# Side-chain replacements in a minibinder against a TusE/DsrC/DsvC sulfur relay protein

The surface covered by the binder combined a loop bearing acidic and hydrophobic side chains, the end of a helix and a short strand. It belonged to a sulfur relay protein of the TusE/DsrC/DsvC family from Betaproteobacteria, and the binder was a helical miniprotein of 84 residues.

Target sequence: MSYTINGVEKEVDDYGYLLEPDFSEEAVQVIADACGITLTEQHRKVVDYLRTKFKEDGHTPNMRNLIKGLQEEGDLPEADSALLFDLFPDGGAAKQGCKVAGLPQPKGKGGY

Starting binder sequence: SLIIAIILIIIYLILAKKIIKVKKKIKKLGKGKNSKKRKKLKKRLKKLQKKARITFFDISMKYGKSIPQPILNKLRKIFRKIMN

A model of the two together, with the target as the first chain:
């Protein structure tokens, strides 16, 4: 399975994560379209926060820490579990959000 | 600005080479009585990996449209190798 991003075919692992990170805006749009997601400002705030945490920490937060971080740092004070599953229904923002953000599989799972 | 992109790519490749060396040293150390040296090397590895992540992010975000895709994809493959 692959996406075409900036004219280049990008492979994904068995779970739908890119094998290497792609921080482009086209990556977000292509993957969101493939997931049937219409991007809103709230989606983009989640994506931007996930990309920032990956840059800083080398990994992304779990759902609980993601909600807290979005409220405190990510300019999404209304963030809660219900909102994040509405925005990213196929596994929630911690999983589907990372896929849409163009990030590789979160730490410790391996990249098959 | 082209010169800056080239400098950042060179910095990234130097960091990648250092990371590969440190990973090899950690692998050569076994478990057990070398744990203090192994911990020190893992701390150095994490510092180098953070620097490489930030450098690659800057290359991608600031110059990604200016860099030919084959080159940028090679940098992405290197990223996968050094972070895993």
């Amino acid at each position: 399975m692959s996406y075409t991003i900036n004219g280049v075919e990008k492979e994904v692992d068995d779970y739908g994560y890119l094998l290497e990170p792609d921080f482009s805006e086209e990556a977000v749009q292509v993957i969101a379209d493939a997931c049937g997601i219409t991007l809103t400002e709230q989606h983009r705030k989640v994506v931007d926060y996930l990309r920032t945490k990956f840059k800083e920490d080398g990994h992304t937060p779990n759902m609980r820490n993601l909600i807290k971080g979005l409220q405190e740092e990510g300019d999404l004070p209304e963030a809660d579990s219900a909102l994040l599953f509405d925005l990213f229904p196929d596994g929630g923002a911690a999983k589907q959000g990372c896929k849409v953000a163009g990030l590789p599989q979160p730490k410790g799972k391996g990249g098959y | 600005s082209l010169i800056i992109a080239i400098i950042l790519i060179i910095i990234y490749l130097i960091l990648a080479k250092k990371i590969i060396k440190v990973k090899k040293k950690i692998k050569k150390l076994g478990k057990g009585k070398n744990s203090k040296k192994r911990k020190k090397l893992k701390k150095r590895l994490k510092k180098l990996q953070k620097k490489a992540r930030i450098t690659f992010f800057d290359i991608s975000m600031k110059y990604g449209k200016s860099i030919p895709q084959p080159i940028l994809n090679k940098l992405r493959k290197i990223f996968r190798k050094i972070m895993n």

In the starting complex, binder helix 2 lay against the target's F23 and the helix end at F54 to G58. Binder helix 3 met the target's loop at L19 to D22, its strand at V8 and K10, and F54. All structures and outcomes described here were computed rather than measured, and real binding may differ.

## 1. Candidate F56N

F56N pushed predicted binding sharply downward. The binder's F56, on helix 2, had rested against target F23, whereas the asparagine variant could not be placed reliably. A small polar amide was probably a poor substitute for an aromatic ring on this hydrophobic patch.

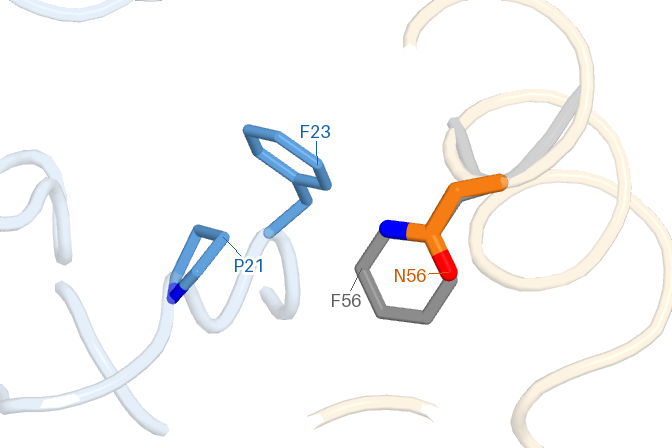
F56N laid onto the earlier design's pose, with the old side chain gray, the new one orange and target P21 and F23 blue. Throughout, dashed lines are the polar contacts of just the one model drawn; only those that persist from model to model count as bonds in the text.

## 2. Candidate F56W/F79Y

The F56W/F79Y variant, set against the starting design, was predicted to bind more weakly. F56 had contacted target F23, and F79, on helix 3, target P21 and F54. Both positions stayed aromatic, yet no dependable arrangement emerged, and neither replacement could be blamed individually.

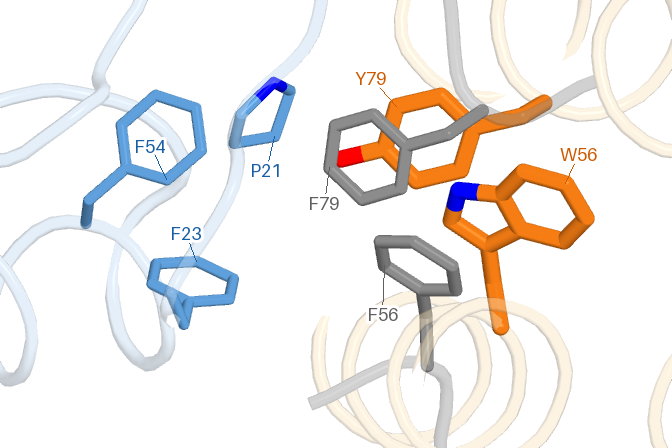
F56W/F79Y with target P21, F23 and F54.

## 3. Candidate S60W

With S60W made, the binder was expected to bind far worse. The small serine on helix 2 had sat against target F23, and tryptophan left the binding mode uncertain, perhaps because its bulky indole did not fit. The starting design was retained.

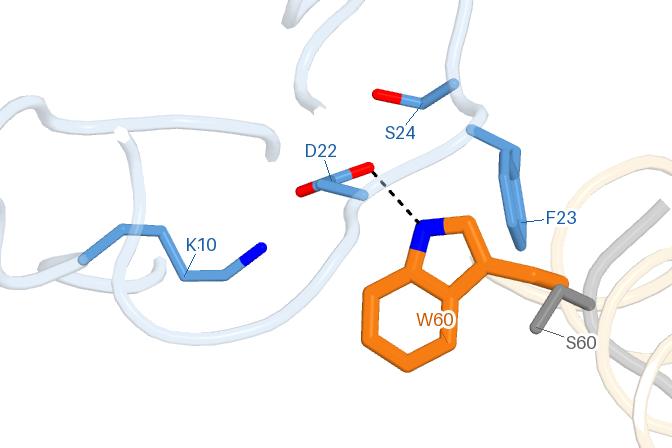
S60W with target K10, D22, F23 and S24.

## 4. Candidate K77R

K77R left predicted binding essentially unmoved and was not kept. The lysine on helix 3 had formed a salt bridge with target E20, which arginine only grazed. That bridge therefore appeared to contribute little.

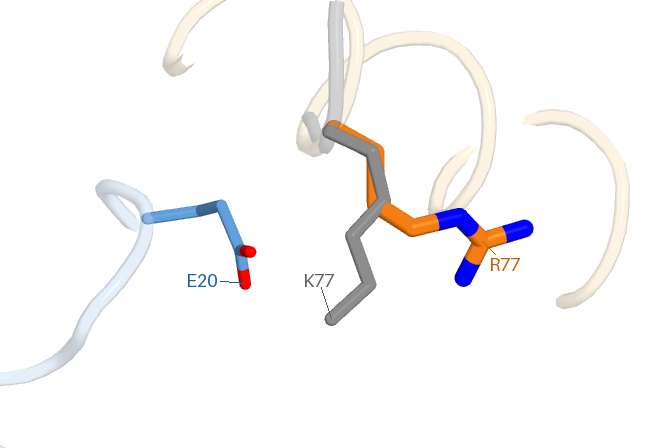
K77R with target E20.

## 5. Candidate F57I

Compared with the starting design, the F57I variant was modelled as a stronger binder. Isoleucine preserved this helix 2 position's contacts with target F23 and K55, but the binder shifted. Its F56 moved from target F23 to E20, while K50 reached target E56 and R53 settled against target F54. Binder R76 lost its salt bridge to D22, and binder F79 lost contact with F54. The smaller, branched side chain may have let the helix seat more favorably. F57I was carried forward.

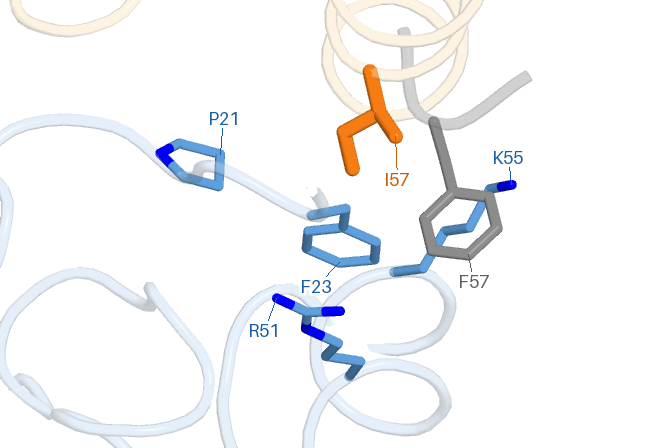
F57I with target P21, F23, R51 and K55.

## 6. Candidate R53L/F79H

Once R53L/F79H was introduced, the binder was predicted to bind far worse than the best design so far. R53, on helix 2, had hydrogen-bonded to the backbone of target F54, K55 and E56, while F79 lay against target E20 and P21. The variant had no well-defined placement. Leucine's side chain cannot form such bonds, although the more polar histidine may also have contributed.

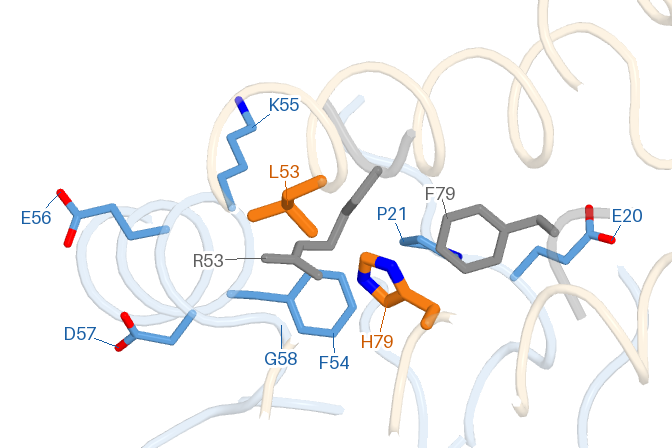
R53L/F79H with target E20, P21 and F54 to G58.

## 7. Candidate R53K

R53K drove predicted binding steeply downward. Lysine preserved the positive charge, but gave no trustworthy complex in place of arginine's backbone hydrogen bonds. Charge alone thus seemed insufficient: the flat guanidinium group can probably span the exposed carbonyls at the target's helix end in a way that a single amine cannot.

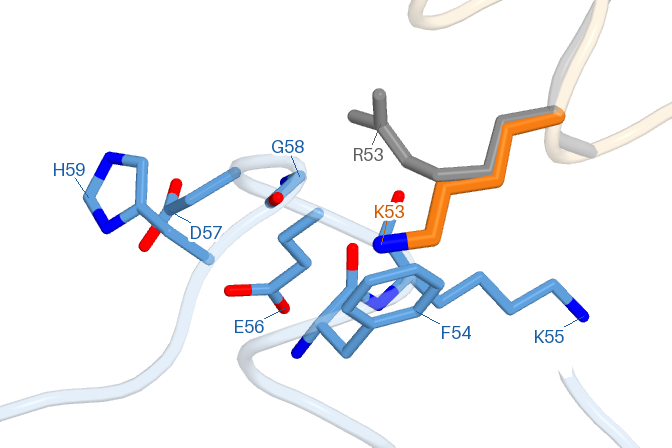
R53K laid onto the earlier pose, with target F54 to H59.

## 8. Candidate Q69W/F79V

The Q69W/F79V variant, set against the best design so far, was a much weaker predicted binder. On helix 3, Q69 had only brushed target V8, while F79 covered target E20 and P21. The new contacts could not be established. Either added bulk at 69 or the missing ring at 79 could have been responsible.

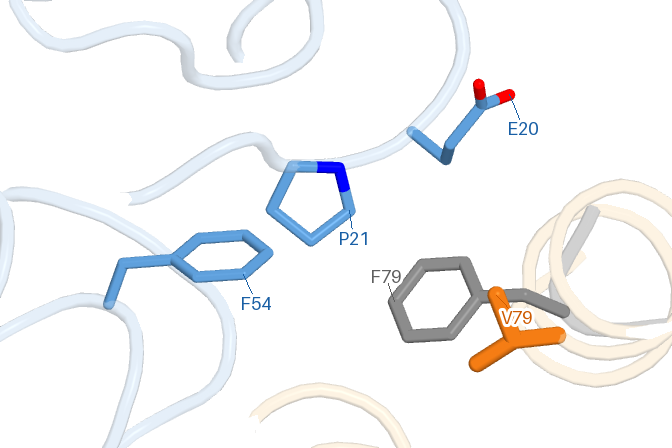
F79V laid onto the earlier pose, with target E20, P21 and F54.

## 9. Candidate F79W

With F79W in place, the binder was expected to bind far better. Tryptophan kept the contacts with target E20 and P21 and recovered the one with F54. Its larger ring system plausibly bridged the target's loop and helix, burying more nonpolar surface. F79W joined F57I in the best design so far.

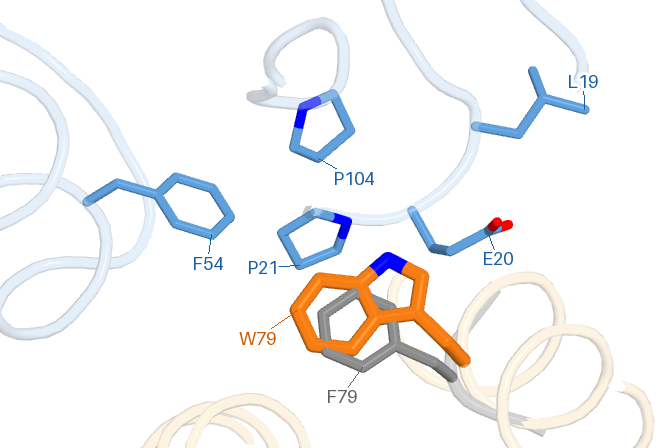
F79W with target L19, E20, P21, F54 and P104.

## 10. Candidate M61Q/M83F

M61Q/M83F pushed predicted binding upward. On helix 2, glutamine lay against target F23 as methionine had. Near the end of helix 3, M83 had lacked a steady partner, whereas F83 contacted target Y112 and made a backbone hydrogen bond to target K107.

Binder K46 and R53 also gained hydrogen bonds to the backbone of target G111 and Y112, respectively, although binder R76 lost a salt bridge with E20. Engaging the target's C-terminal tail was a likely source of the gain, but this candidate alone could not separate the replacements. Both were kept.

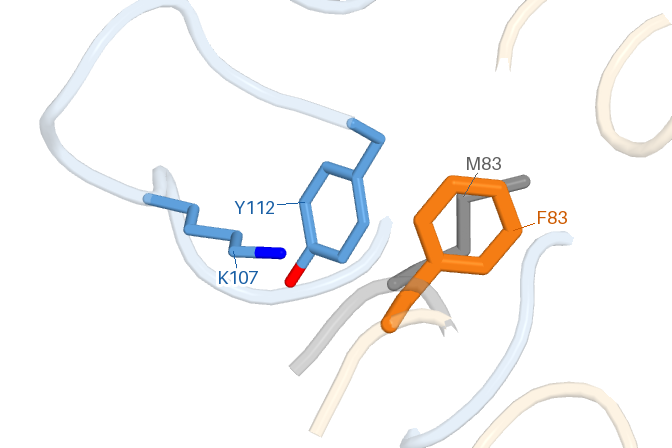
M83F with target K107 and Y112.

## 11. Candidate R53F/R76K

Relative to the best design so far, the R53F/R76K variant was computed to bind far more weakly. R53 had linked the target's helix end and tail, and R76, on helix 3, had lain against target E20 and the like-charged K10. No reliable placement remained. The loss of hydrogen-bond donors at 53 was the likelier cause, though it was not isolated.

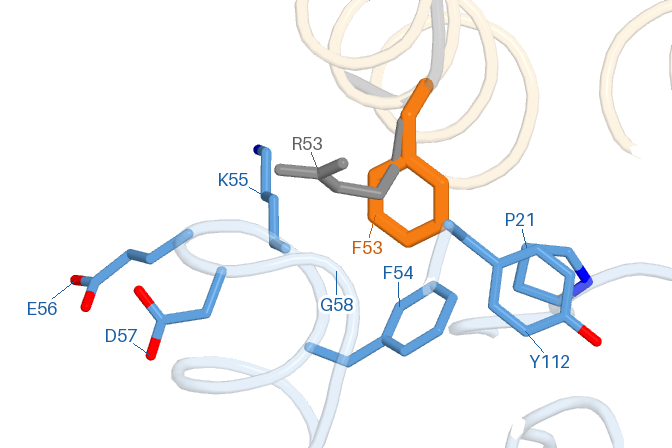
R53F laid onto the earlier pose, with target P21, F54 to G58 and Y112.

## 12. Candidate F56R/I57D

F56R/I57D sent predicted binding far downward. F56 had contacted target E20 and P21, and I57 target F23, F54 and K55, but the variant's position was unresolved. Burying charged groups on this partly hydrophobic surface was probably costly, even with oppositely charged target residues nearby.

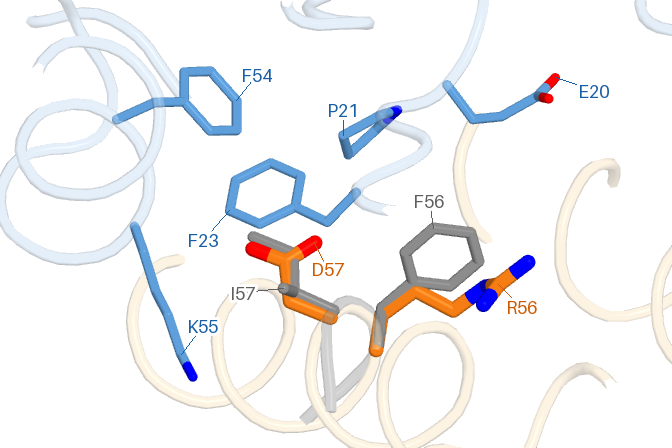
F56R/I57D laid onto the earlier pose, with target E20, P21, F23, F54 and K55.

## 13. Candidate R53Y/R80Y

When R53Y/R80Y was made, the binder was predicted to bind much worse. R53 had supplied its backbone hydrogen bonds, and R80, on helix 3, had touched target L19 and formed salt bridges with target E11 and E20. The variant found no convincing fit, presumably because tyrosine could not fill one or both roles.

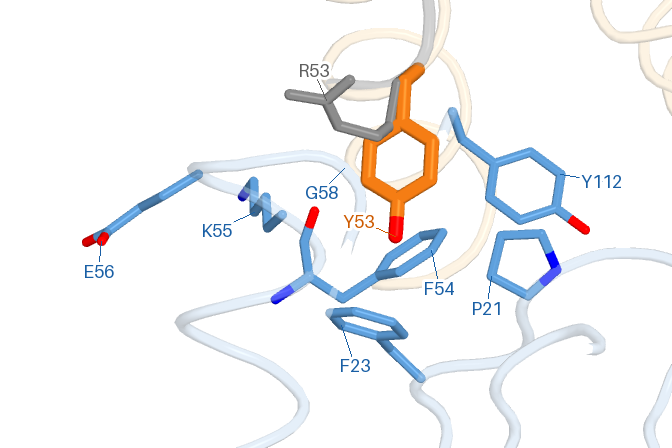
R53Y laid onto the earlier pose, with target P21, F23, F54 to E56, G58 and Y112.

## 14. Candidate Q61M

The Q61M variant, set against the best design so far, was a roughly equivalent predicted binder. Both side chains rested against target F23. This reversion suggested that M83F had supplied most of the gain in candidate 10. Q61 was retained.

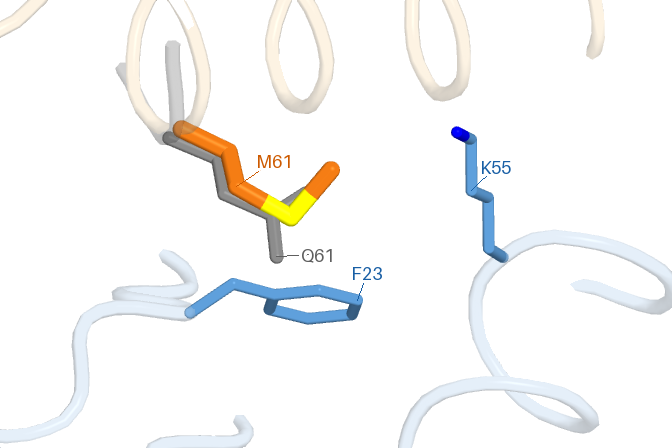
Q61M with target F23 and K55.

## 15. Candidate F56Y/S60I

With F56Y/S60I made, the binder was expected to bind better. Tyrosine preserved the ring's contacts with target E20 and P21, and isoleucine reached target D22, whereas serine had by then lacked a stable contact. Binder Q61 gained a hydrogen bond to the backbone of target F23, K65 met target N6, and R76 regained its salt bridge to target E20, while R80 lost its bridge to target E11. Isoleucine may have filled space too tight for tryptophan, but its effect was not separated from that of F56Y. Both were carried forward.

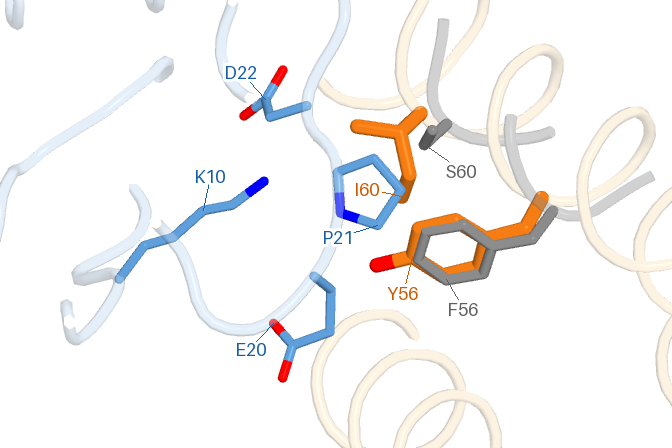
F56Y/S60I with target K10, E20, P21 and D22.

## 16. Candidate R76D

R76D moved predicted binding essentially nowhere and was not adopted. Aspartate exchanged the salt bridge with target E20 for a close approach of like charges. Binder L72 gained contact with target V8, and R80 recovered its bridge to target E11 while leaving L19. These gains, with the removal of a positive charge near target K10, may have offset the repulsion.

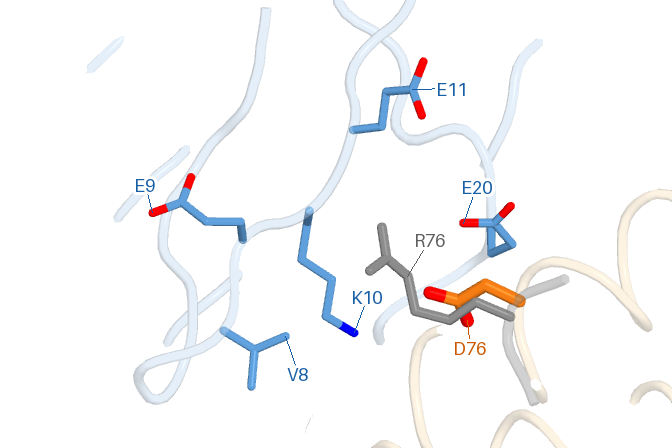
R76D with target V8 to E11 and E20.

## What the predictions favored

The best design overall carried F56Y/F57I/S60I/M61Q/F79W/M83F. Its interface was modelled with confidence, and it was predicted to bind far better than the starting design.

Final binder sequence: SLIIAIILIIIYLILAKKIIKVKKKIKKLGKGKNSKKRKKLKKRLKKLQKKARITYIDIIQKYGKSIPQPILNKLRKIWRKIFN

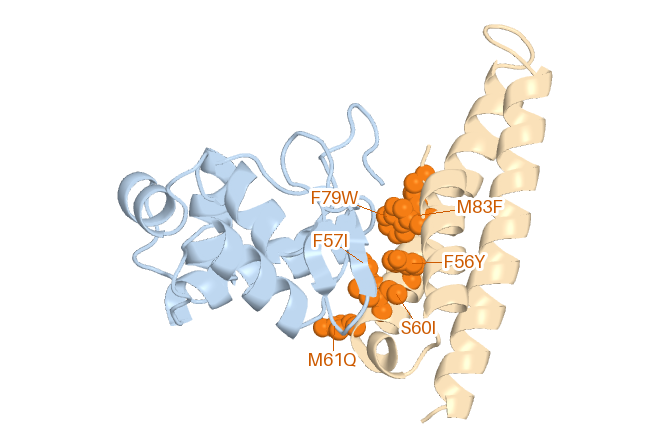
The final complex, with the target pale blue, the binder pale orange and side chains that differ from the start as orange spheres.

The predictions favored arginine at binder position 53, hydrogen-bonded to the backbone of the target's helix end and tail. Every candidate lacking it fared far worse, even with lysine. They also favored tryptophan at 79 across target P21 and F54, a compact hydrophobic isoleucine at 57 beside target F23, and phenylalanine at 83 against target Y112. Phenylalanine or tyrosine suited position 56, the latter together with isoleucine at 60.

The choices to avoid were asparagine at 56, tryptophan at 60 and, on evidence from paired replacements, charges at 56 and 57 or smaller side chains at 79. Binder positions 61, 76 and 77 tolerated the replacements tried, so the salt bridges from 76 and 77 appeared dispensable. R80 kept its bridge to target E20 but was never tested alone.